# Mutating a nanobody against a DksA/TraR zinc finger protein

The target is a zinc finger DksA/TraR C4-type domain-containing protein from Verrucomicrobiota.

Target sequence: MDASQIKALKEKVQAMLKELEAELHASAGDEAVVTLDTSIGRLSRMDAMQQQQMALELKRRKEQYRLRLENALKRIDQGTYGRCGRCKGLITAERLEIQPDAVLCVRCAAPKYR

Starting nanobody (VHH), numbered sequentially along the chain: EVQLVESGGGLVKPGGSLRLSCAASGFTFSLYTMAWFRQAPGKEREFVSAIYRSGSTEYADSVKGRFTISRDNAKNSLYLQMNSLRAEDTAVYYCAAQFGSGDLNDMDYWGQGTLVTVSS

Folding the sequences together gives this model.
């Protein structure tokens, strides 16, 4: 990858991180507190607790993706971005444009067992 | 507030075409897998198609070759082009969104649905 491609991907990852962090902040905890205490019947209370668990799991998945994007920025700064973590070969620019958090090339990301 | 608003449903004759749209707001659209599901009267909701954040697509066998899913991240919009429509495609069609898990049975957000009726 050339320097202009890396710069463009860095800016893309920074923008994605900014948006993801804003989304995490806006959704932090607000739904869980309100739905448990008030005008909810017994069946509605079970639905609210299930929705709380779904919201917590969604938050966990977003936090994991945030960590992957942060790792991509570190790899850019270290000069290792675009190197497969397994075979040390190149991850294509096309793959990184679609999945900027990728740490394995397509070959190494594929399932081994058949 | 997350909103998924479907449009483009209607009445169409067998063999006809429709294009469904879903306008999304309240979340970062480009980070989500987007999907279409449908529910026919008296049946369980079933998977129709998905488009991942990578751009990769998936289709139920019953619609493969006839339906095309697409997304426009700049417009926060999901589309379903439905060709060669059949009576069994009659259903309420739902837009759905999922953040990154890959399990299409576990969608995070749902739209209200748009009715598609295929009838002579």
């Amino acid at each position: 990858m050339d320097a202009s491609q890396i710069k463009a991907l860095k800016e893309k990852v920074q923008a994605m991180l900014k948006e993801l962090e804003a989304e995490l902040h806006a959704s932090a905890g607000d739904e869980a507190v309100v739905t448990l205490d008030t005008s909810i019947g017994r069946l509605s209370r079970m639905d609210a607790m299930q929705q709380q668990q779904m919201a917590l799991e969604l938050k966990r998945r977003k936090e994991q993706y945030r960590l992957r994007l942060e790792n991509a920025l570190k790899r850019i700064d270290q000069g290792t971005y675009g190197r497969c973590g397994r075979c040390k070969g190149l991850i294509t620019a096309e793959r990184l444009e679609i999945q900027p958090d990728a740490v394995l090339c397509v070959r190494c990301a594929a399932p081994k067992y058949r | 507030e997350v909103q998924l608003v479907e449009s483009g449903g209607g009445l169409v004759k067998p063999g006809g075409s429709l294009r469904l749209s879903c306008a999304a707001s309240g979340f970062t659209f480009s980070l989500y897998t987007m999907a279409w599901f449908r529910q026919a009267p008296g049946k369980e909701r079933e998977f129709v198609s998905a488009i991942y954040r990578s751009g990769s697509t998936e289709y139920a066998d019953s619609v493969k070759g006839r339906f095309t899913i697409s997304r426009d991240n700049a417009k926060n919009s999901l589309y379903l082009q439905m060709n060669s429509l059949r009576a069994e495609d009659t259903a309420v069609y739902y837009c759905a969104a999922q953040f990154g898990s890959g399990d299409l049975n576990d969608m995070d957000y749902w739209g209200q649905g748009t009715l598609v009726t295929v009838s002579s």

All structures and binding effects described here are predicted by computation, and none has been measured.

## 1. F99L

The first mutant carries F99L in the nanobody's CDR3 and ranks worse than the parent sequence, the best design so far. Leucine keeps the position hydrophobic but gives up the broad aromatic ring. Neither sequence has a reliably modelled position on the target, so no particular contact can be blamed, and F99 stays.

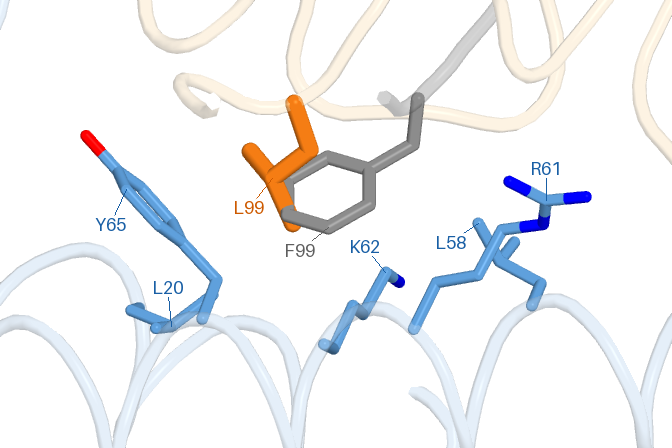
F99L is shown with target L20, L58, R61, K62 and Y65, with the old side chain in gray, the new one in orange and target residues in blue. These views use one predicted model apiece and draw its polar contacts as dashes; only those that persist from model to model count as bonds in the text.

## 2. Y32S

With Y32S in CDR1, predicted binding is weaker. Serine retains a hydroxyl group but removes the ring and most of the side chain's volume. That ring may matter, although the complex is too uncertain to show how. The mutation is dropped.

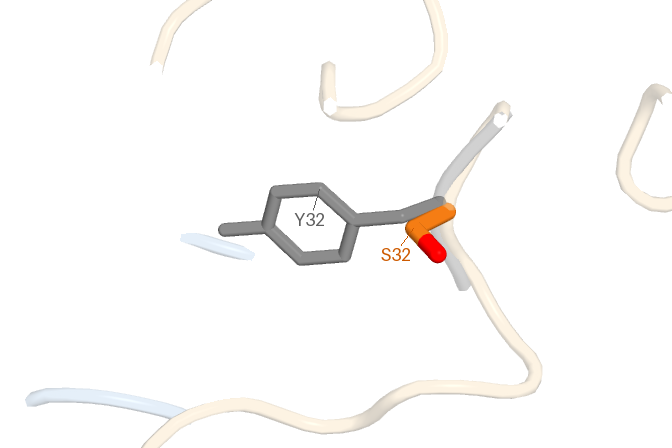
Y32S is shown with the old binder laid onto the new pose and no target residue near enough to draw.

## 3. R53L

R53L, in CDR2, ranks lower than the parent sequence. A long, positively charged side chain becomes a shorter hydrocarbon that cannot form hydrogen bonds. The binding geometry is unresolved before and after, which leaves the cause open, and the parent sequence is unchanged.

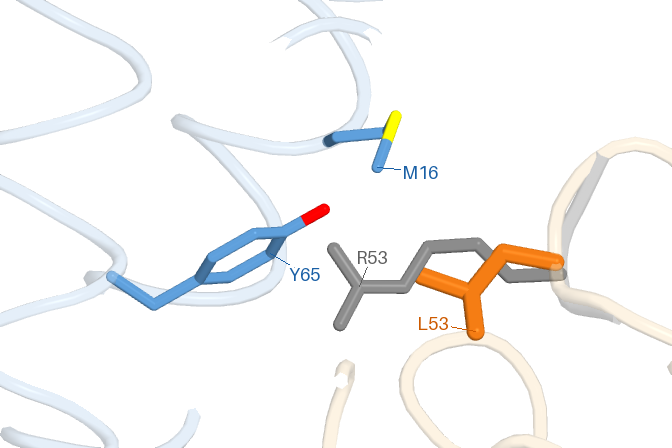
An overlay on the new pose shows R53L with target M16 and Y65.

## 4. Y109Q

At the end of CDR3, Y109Q is predicted to be damaging and is not kept. Glutamine can still form hydrogen bonds, but it lacks tyrosine's flat packing surface. Without a dependable model of the complex, an effect on target contacts cannot be separated from one on the loop itself.

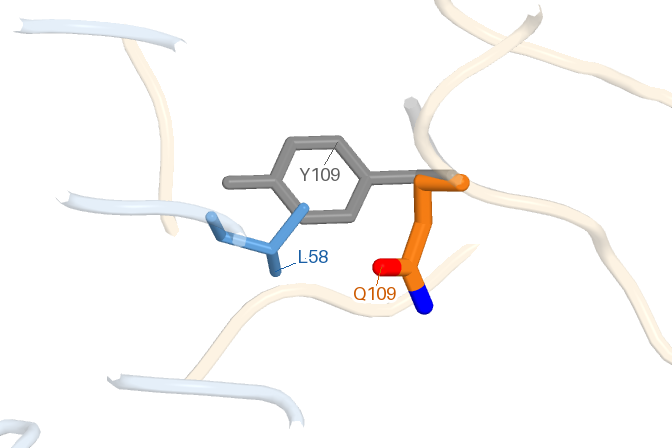
Y109Q is overlaid on the new pose beside target L58.

## 5. Y32Q

The CDR1 mutant Y32Q is predicted to bind more weakly, so tyrosine remains. Its placement on the target is also uncertain. Both a small and a larger polar replacement have now ranked lower, which suggests that polarity cannot stand in for the aromatic ring here.

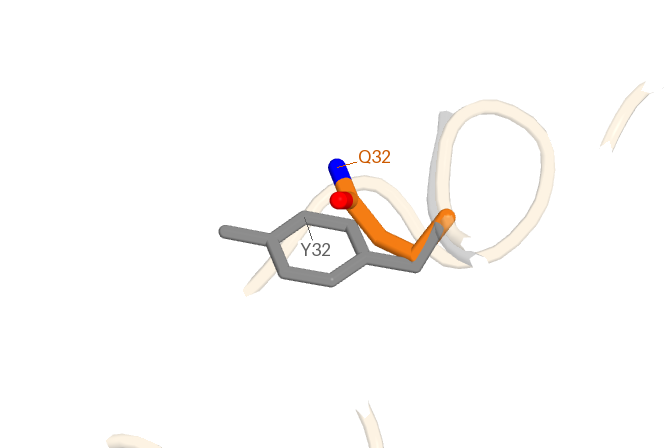
Y32Q is overlaid on the new pose, with no target residue within drawing range.

## 6. M107G

M107G in CDR3 ranks worse and is set aside. Glycine removes the hydrophobic side chain and gives the backbone more freedom. A looser loop could be more costly to order on binding, but there is no trustworthy interface against which to check that idea.

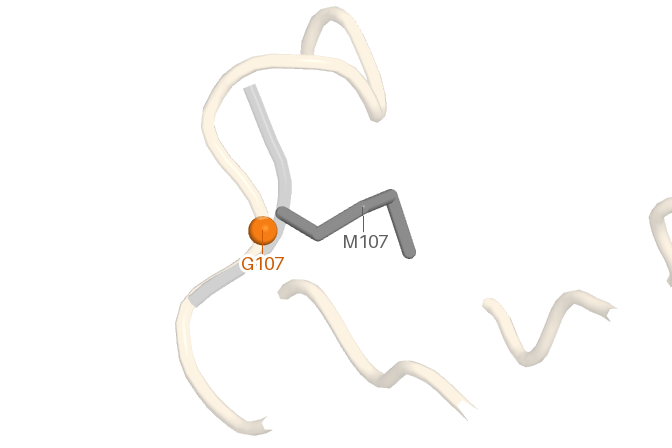
An overlay on the new pose shows M107G, with no target residue close enough to include.

## 7. S101Y

S101Y in CDR3 is predicted to be tolerated, ranking about level with the parent sequence. Tyrosine adds considerable bulk while keeping a hydroxyl, yet the nanobody still has no well-defined way of sitting on the target. With no gain to carry forward, serine stays.

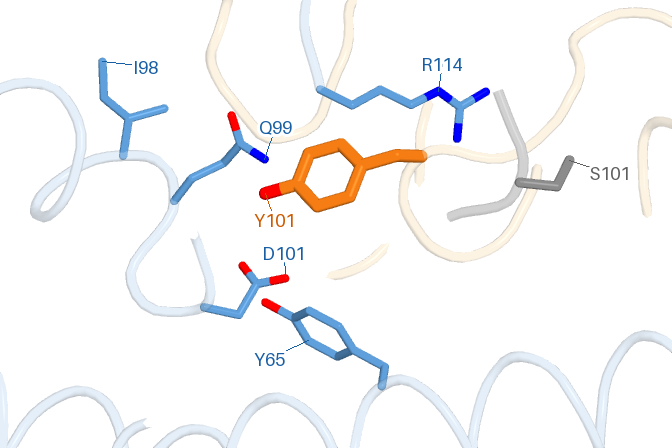
S101Y is overlaid on the new pose among target Y65, I98, Q99, D101 and R114.

## 8. L31V

The CDR1 mutation L31V weakens predicted binding and is discarded. Both residues are aliphatic, but valine is one carbon smaller and branches closer to the backbone. Leucine's reach or shape may be useful, though neither complex is modelled well enough to confirm it.

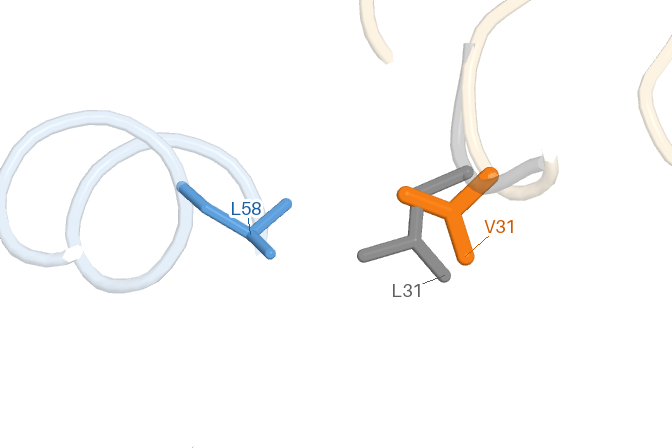
An overlay on the new pose shows L31V and target L58.

## 9. R53V

R53V in CDR2 ranks below the parent sequence and is not adopted. The binding mode remains undetermined, so contacts offer no explanation. Together with R53L, this result suggests that simply exchanging the charge for a branched hydrophobic side chain does not help in this background.

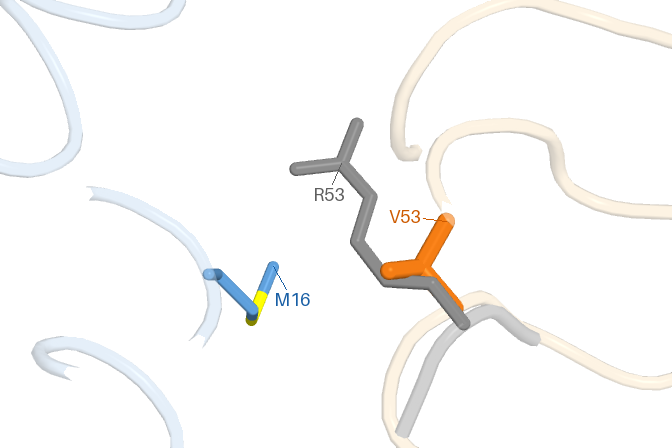
R53V is overlaid on the new pose next to target M16.

## 10. D108L

In CDR3, D108L is predicted to be damaging, and aspartate is retained. Leucine has a similar branched outline but no negative charge. The charge or polarity may therefore contribute, although these uncertain models identify no partner for it.

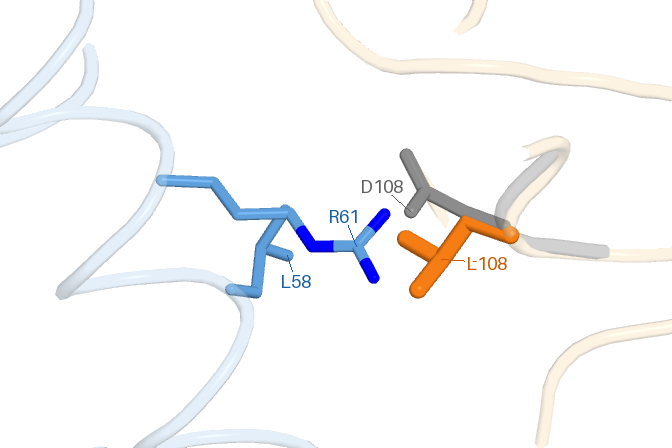
An overlay on the new pose shows D108L with target L58 and R61.

## 11. D108F

D108F, at the same CDR3 position, ranks lower and is also dropped. The aromatic ring offers more hydrophobic surface than leucine, but the nanobody's orientation is still in doubt. Two differently shaped nonpolar residues give the same outcome, pointing tentatively to the loss of the carboxylate.

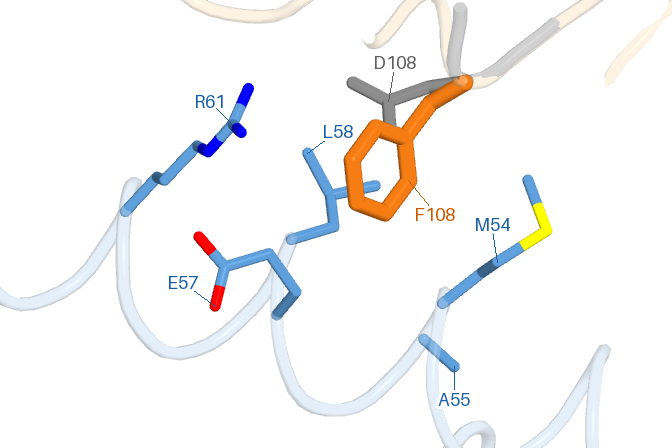
D108F is shown with target M54, A55, E57, L58 and R61.

## 12. S54L

The CDR2 mutant S54L ranks far better and becomes the parent sequence. For the first time, the nanobody takes up a well-defined position in the model. Its L54 nestles against target K12, M16, E97 and P100, bridging two stretches that lie far apart in the target's sequence.

Methionine and proline offer nonpolar surfaces, as do the carbon stems of lysine and glutamate. Leucine probably fills this patch in a way that the small, polar serine cannot. A site bordered by charged residues can thus still suit a hydrophobic side chain.

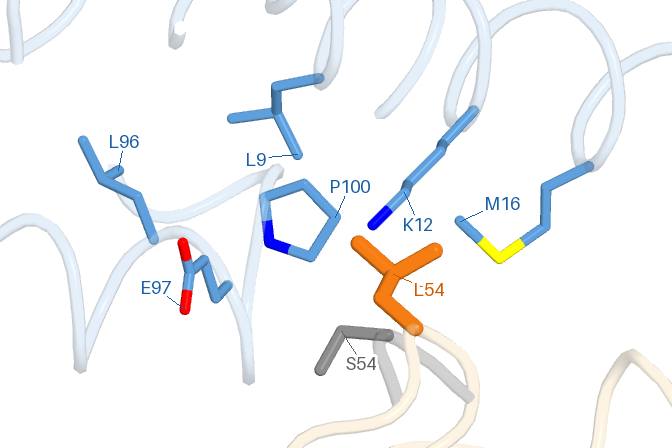
S54L is overlaid on the new pose among target L9, K12, M16, L96, E97 and P100.

## 13. S30R

Adding S30R in CDR1 to the new parent sequence makes predicted binding weaker. Binder S30 forms a hydrogen bond with target E19, whereas arginine lies against that glutamate and makes a salt bridge with it. Elsewhere, binder S101 loses its hydrogen bond to the backbone of target I98.

An added charge pair does not guarantee a gain. It may fail to repay the cost of desolvating and ordering a long side chain, and the extra bulk may disturb the fit at CDR3. S30 is kept.

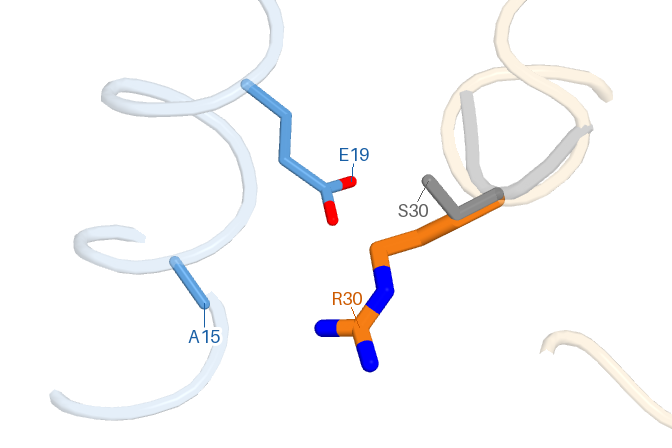
S30R is shown beside target A15 and E19.

## 14. Y32F

Y32F in CDR1 ranks about the same as the parent sequence, which keeps its tyrosine. Binder Y32 only grazes target L58 and K62, and phenylalanine retains a light contact with L58 alone. Given the lower ranks of serine and glutamine in the starting background, the ring appears to matter more than the hydroxyl, perhaps by supporting the nanobody's own loops.

This mutant also loses the hydrogen bond from binder S101 to the target I98 backbone. That loss alone is therefore unlikely to explain the S30R result.

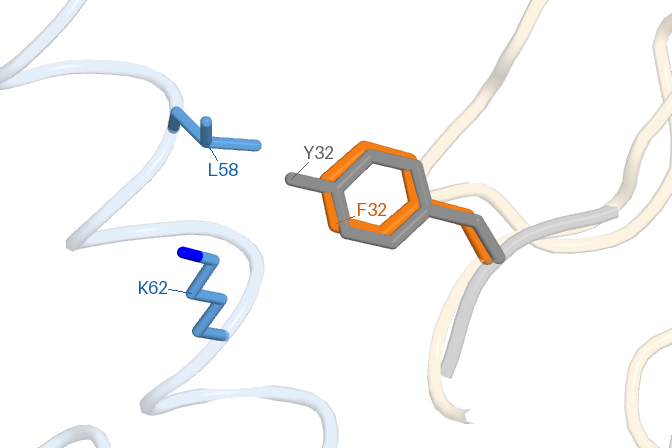
Y32F is shown with target L58 and K62.

## 15. R53P

With R53P in CDR2, the nanobody is predicted to bind far more tightly, and the mutation joins S54L in the parent sequence. Binder R53 rests against target M16 and Y65 and forms a hydrogen bond with Y65. Proline merely brushes M16, and binder F99 also stops packing against target R61.

These lost contacts do not account for the gain. One possibility is that proline, whose ring restricts the backbone, holds CDR2 in a shape that presents the neighbouring L54 well. Leucine and valine at position 53 would not impose the same restraint. They were tried before S54L, however, so the comparison is indirect.

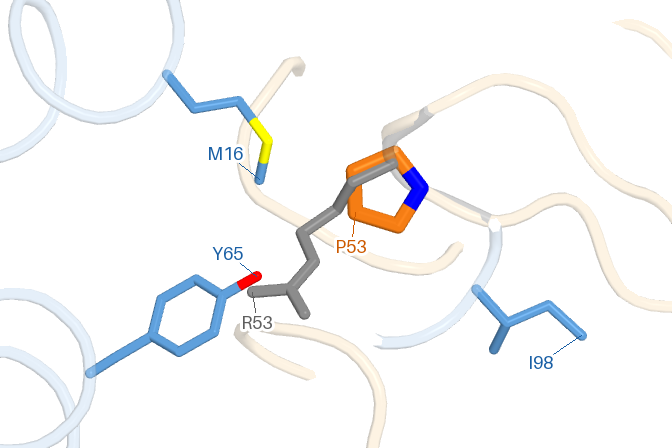
R53P is shown with target M16, Y65 and I98.

## 16. L54S

L54S, which restores the original CDR2 serine while keeping P53, ranks far worse. Leucine's packing against target K12, M16, E97 and P100 gives way to hydrogen bonds, one from the serine's backbone to K12 and another from its side chain to the backbone of E97. Binder F99 regains its packing against target R61.

The new polar contacts apparently cannot replace the hydrophobic fit, perhaps because water already satisfies those groups in the unbound proteins. The reversion shows that L54 remains important to the prediction even with proline beside it, and leucine stays.

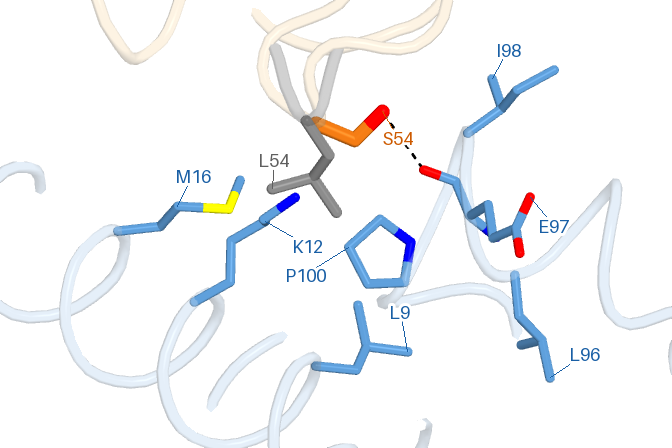
L54S is shown among target L9, K12, M16, L96, E97, I98 and P100.

## 17. D108A

The CDR3 mutation D108A is predicted to be damaging. Binder D108 forms a salt bridge with target R61, while the short, neutral alanine makes no lasting contact with the target. Binder S101 also changes its interaction with target Q99, losing a backbone hydrogen bond and gaining packing.

Alanine, leucine and phenylalanine differ widely in size, yet each ranks below its aspartate-bearing parent. The missing negative charge is the simplest shared explanation, and D108 is retained.

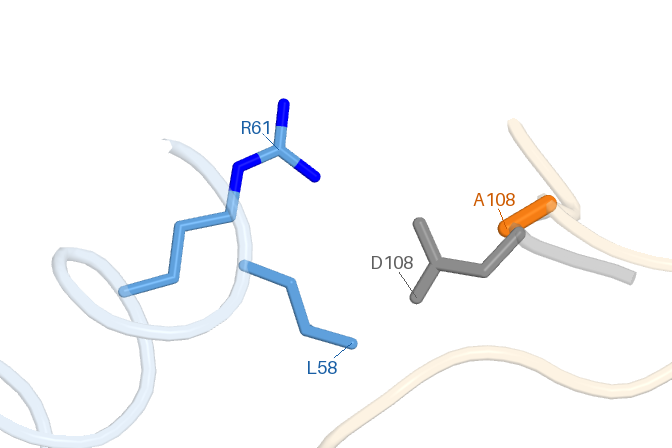
D108A is shown beside target L58 and R61.

## The resulting design

The best design combines R53P and S54L. It ranks far higher than the starting nanobody, and its interface is modelled with confidence.

Final sequence: EVQLVESGGGLVKPGGSLRLSCAASGFTFSLYTMAWFRQAPGKEREFVSAIYPLGSTEYADSVKGRFTISRDNAKNSLYLQMNSLRAEDTAVYYCAAQFGSGDLNDMDYWGQGTLVTVSS

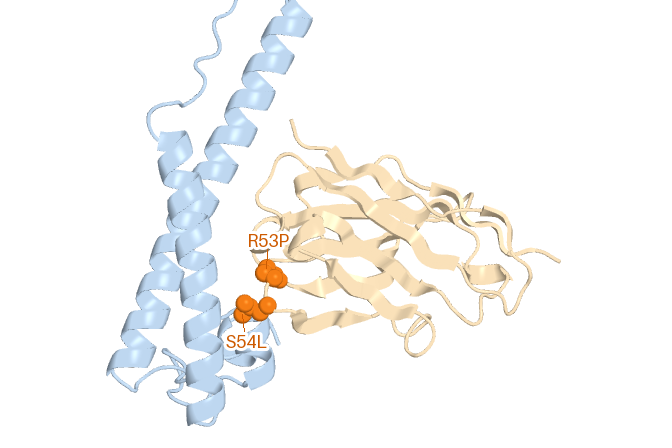
The whole final complex is shown with the target in pale blue, the binder in pale orange and the R53P and S54L side chains as orange spheres.

## What this target wants from a binder

The predictions most clearly favor two adjacent CDR2 residues. At position 54 they favor leucine, a hydrophobic side chain large enough to cover target K12, M16, E97 and P100. With that leucine present, they favor proline at 53, possibly for the loop shape it imposes.

In CDR3, the models favor an aromatic F99, which lies against target L20, L58, K62 and Y65 and uses its backbone to hydrogen-bond with target R61. They also favor an acidic D108 to pair with that arginine. Binder S101 packs against target I98, hydrogen-bonds to its backbone and uses its own backbone to bond with target Q99, although tyrosine is tolerated here in the starting background.

CDR1 meets a target helix with small hydroxyl-bearing residues: binder T28 hydrogen-bonds to target E23, and binder S30 to target E19. Binder L31 adds nonpolar contact with target M16, E19 and L20, while Y52 in CDR2 sits against target I98. The roles of T28 and Y52 rest on the modelled structure alone. At binder position 32, either tyrosine or phenylalanine serves.

The predictions disfavor serine at binder position 54, nonpolar replacements for D108 and arginine at 30, despite its salt bridge. With less structural support, they also disfavor leucine or valine at 53, shrinking L31 or M107, and removing the rings at 32, 99 or 109. Overall, they favor filling the hydrophobic patch while preserving the charge pair with target R61.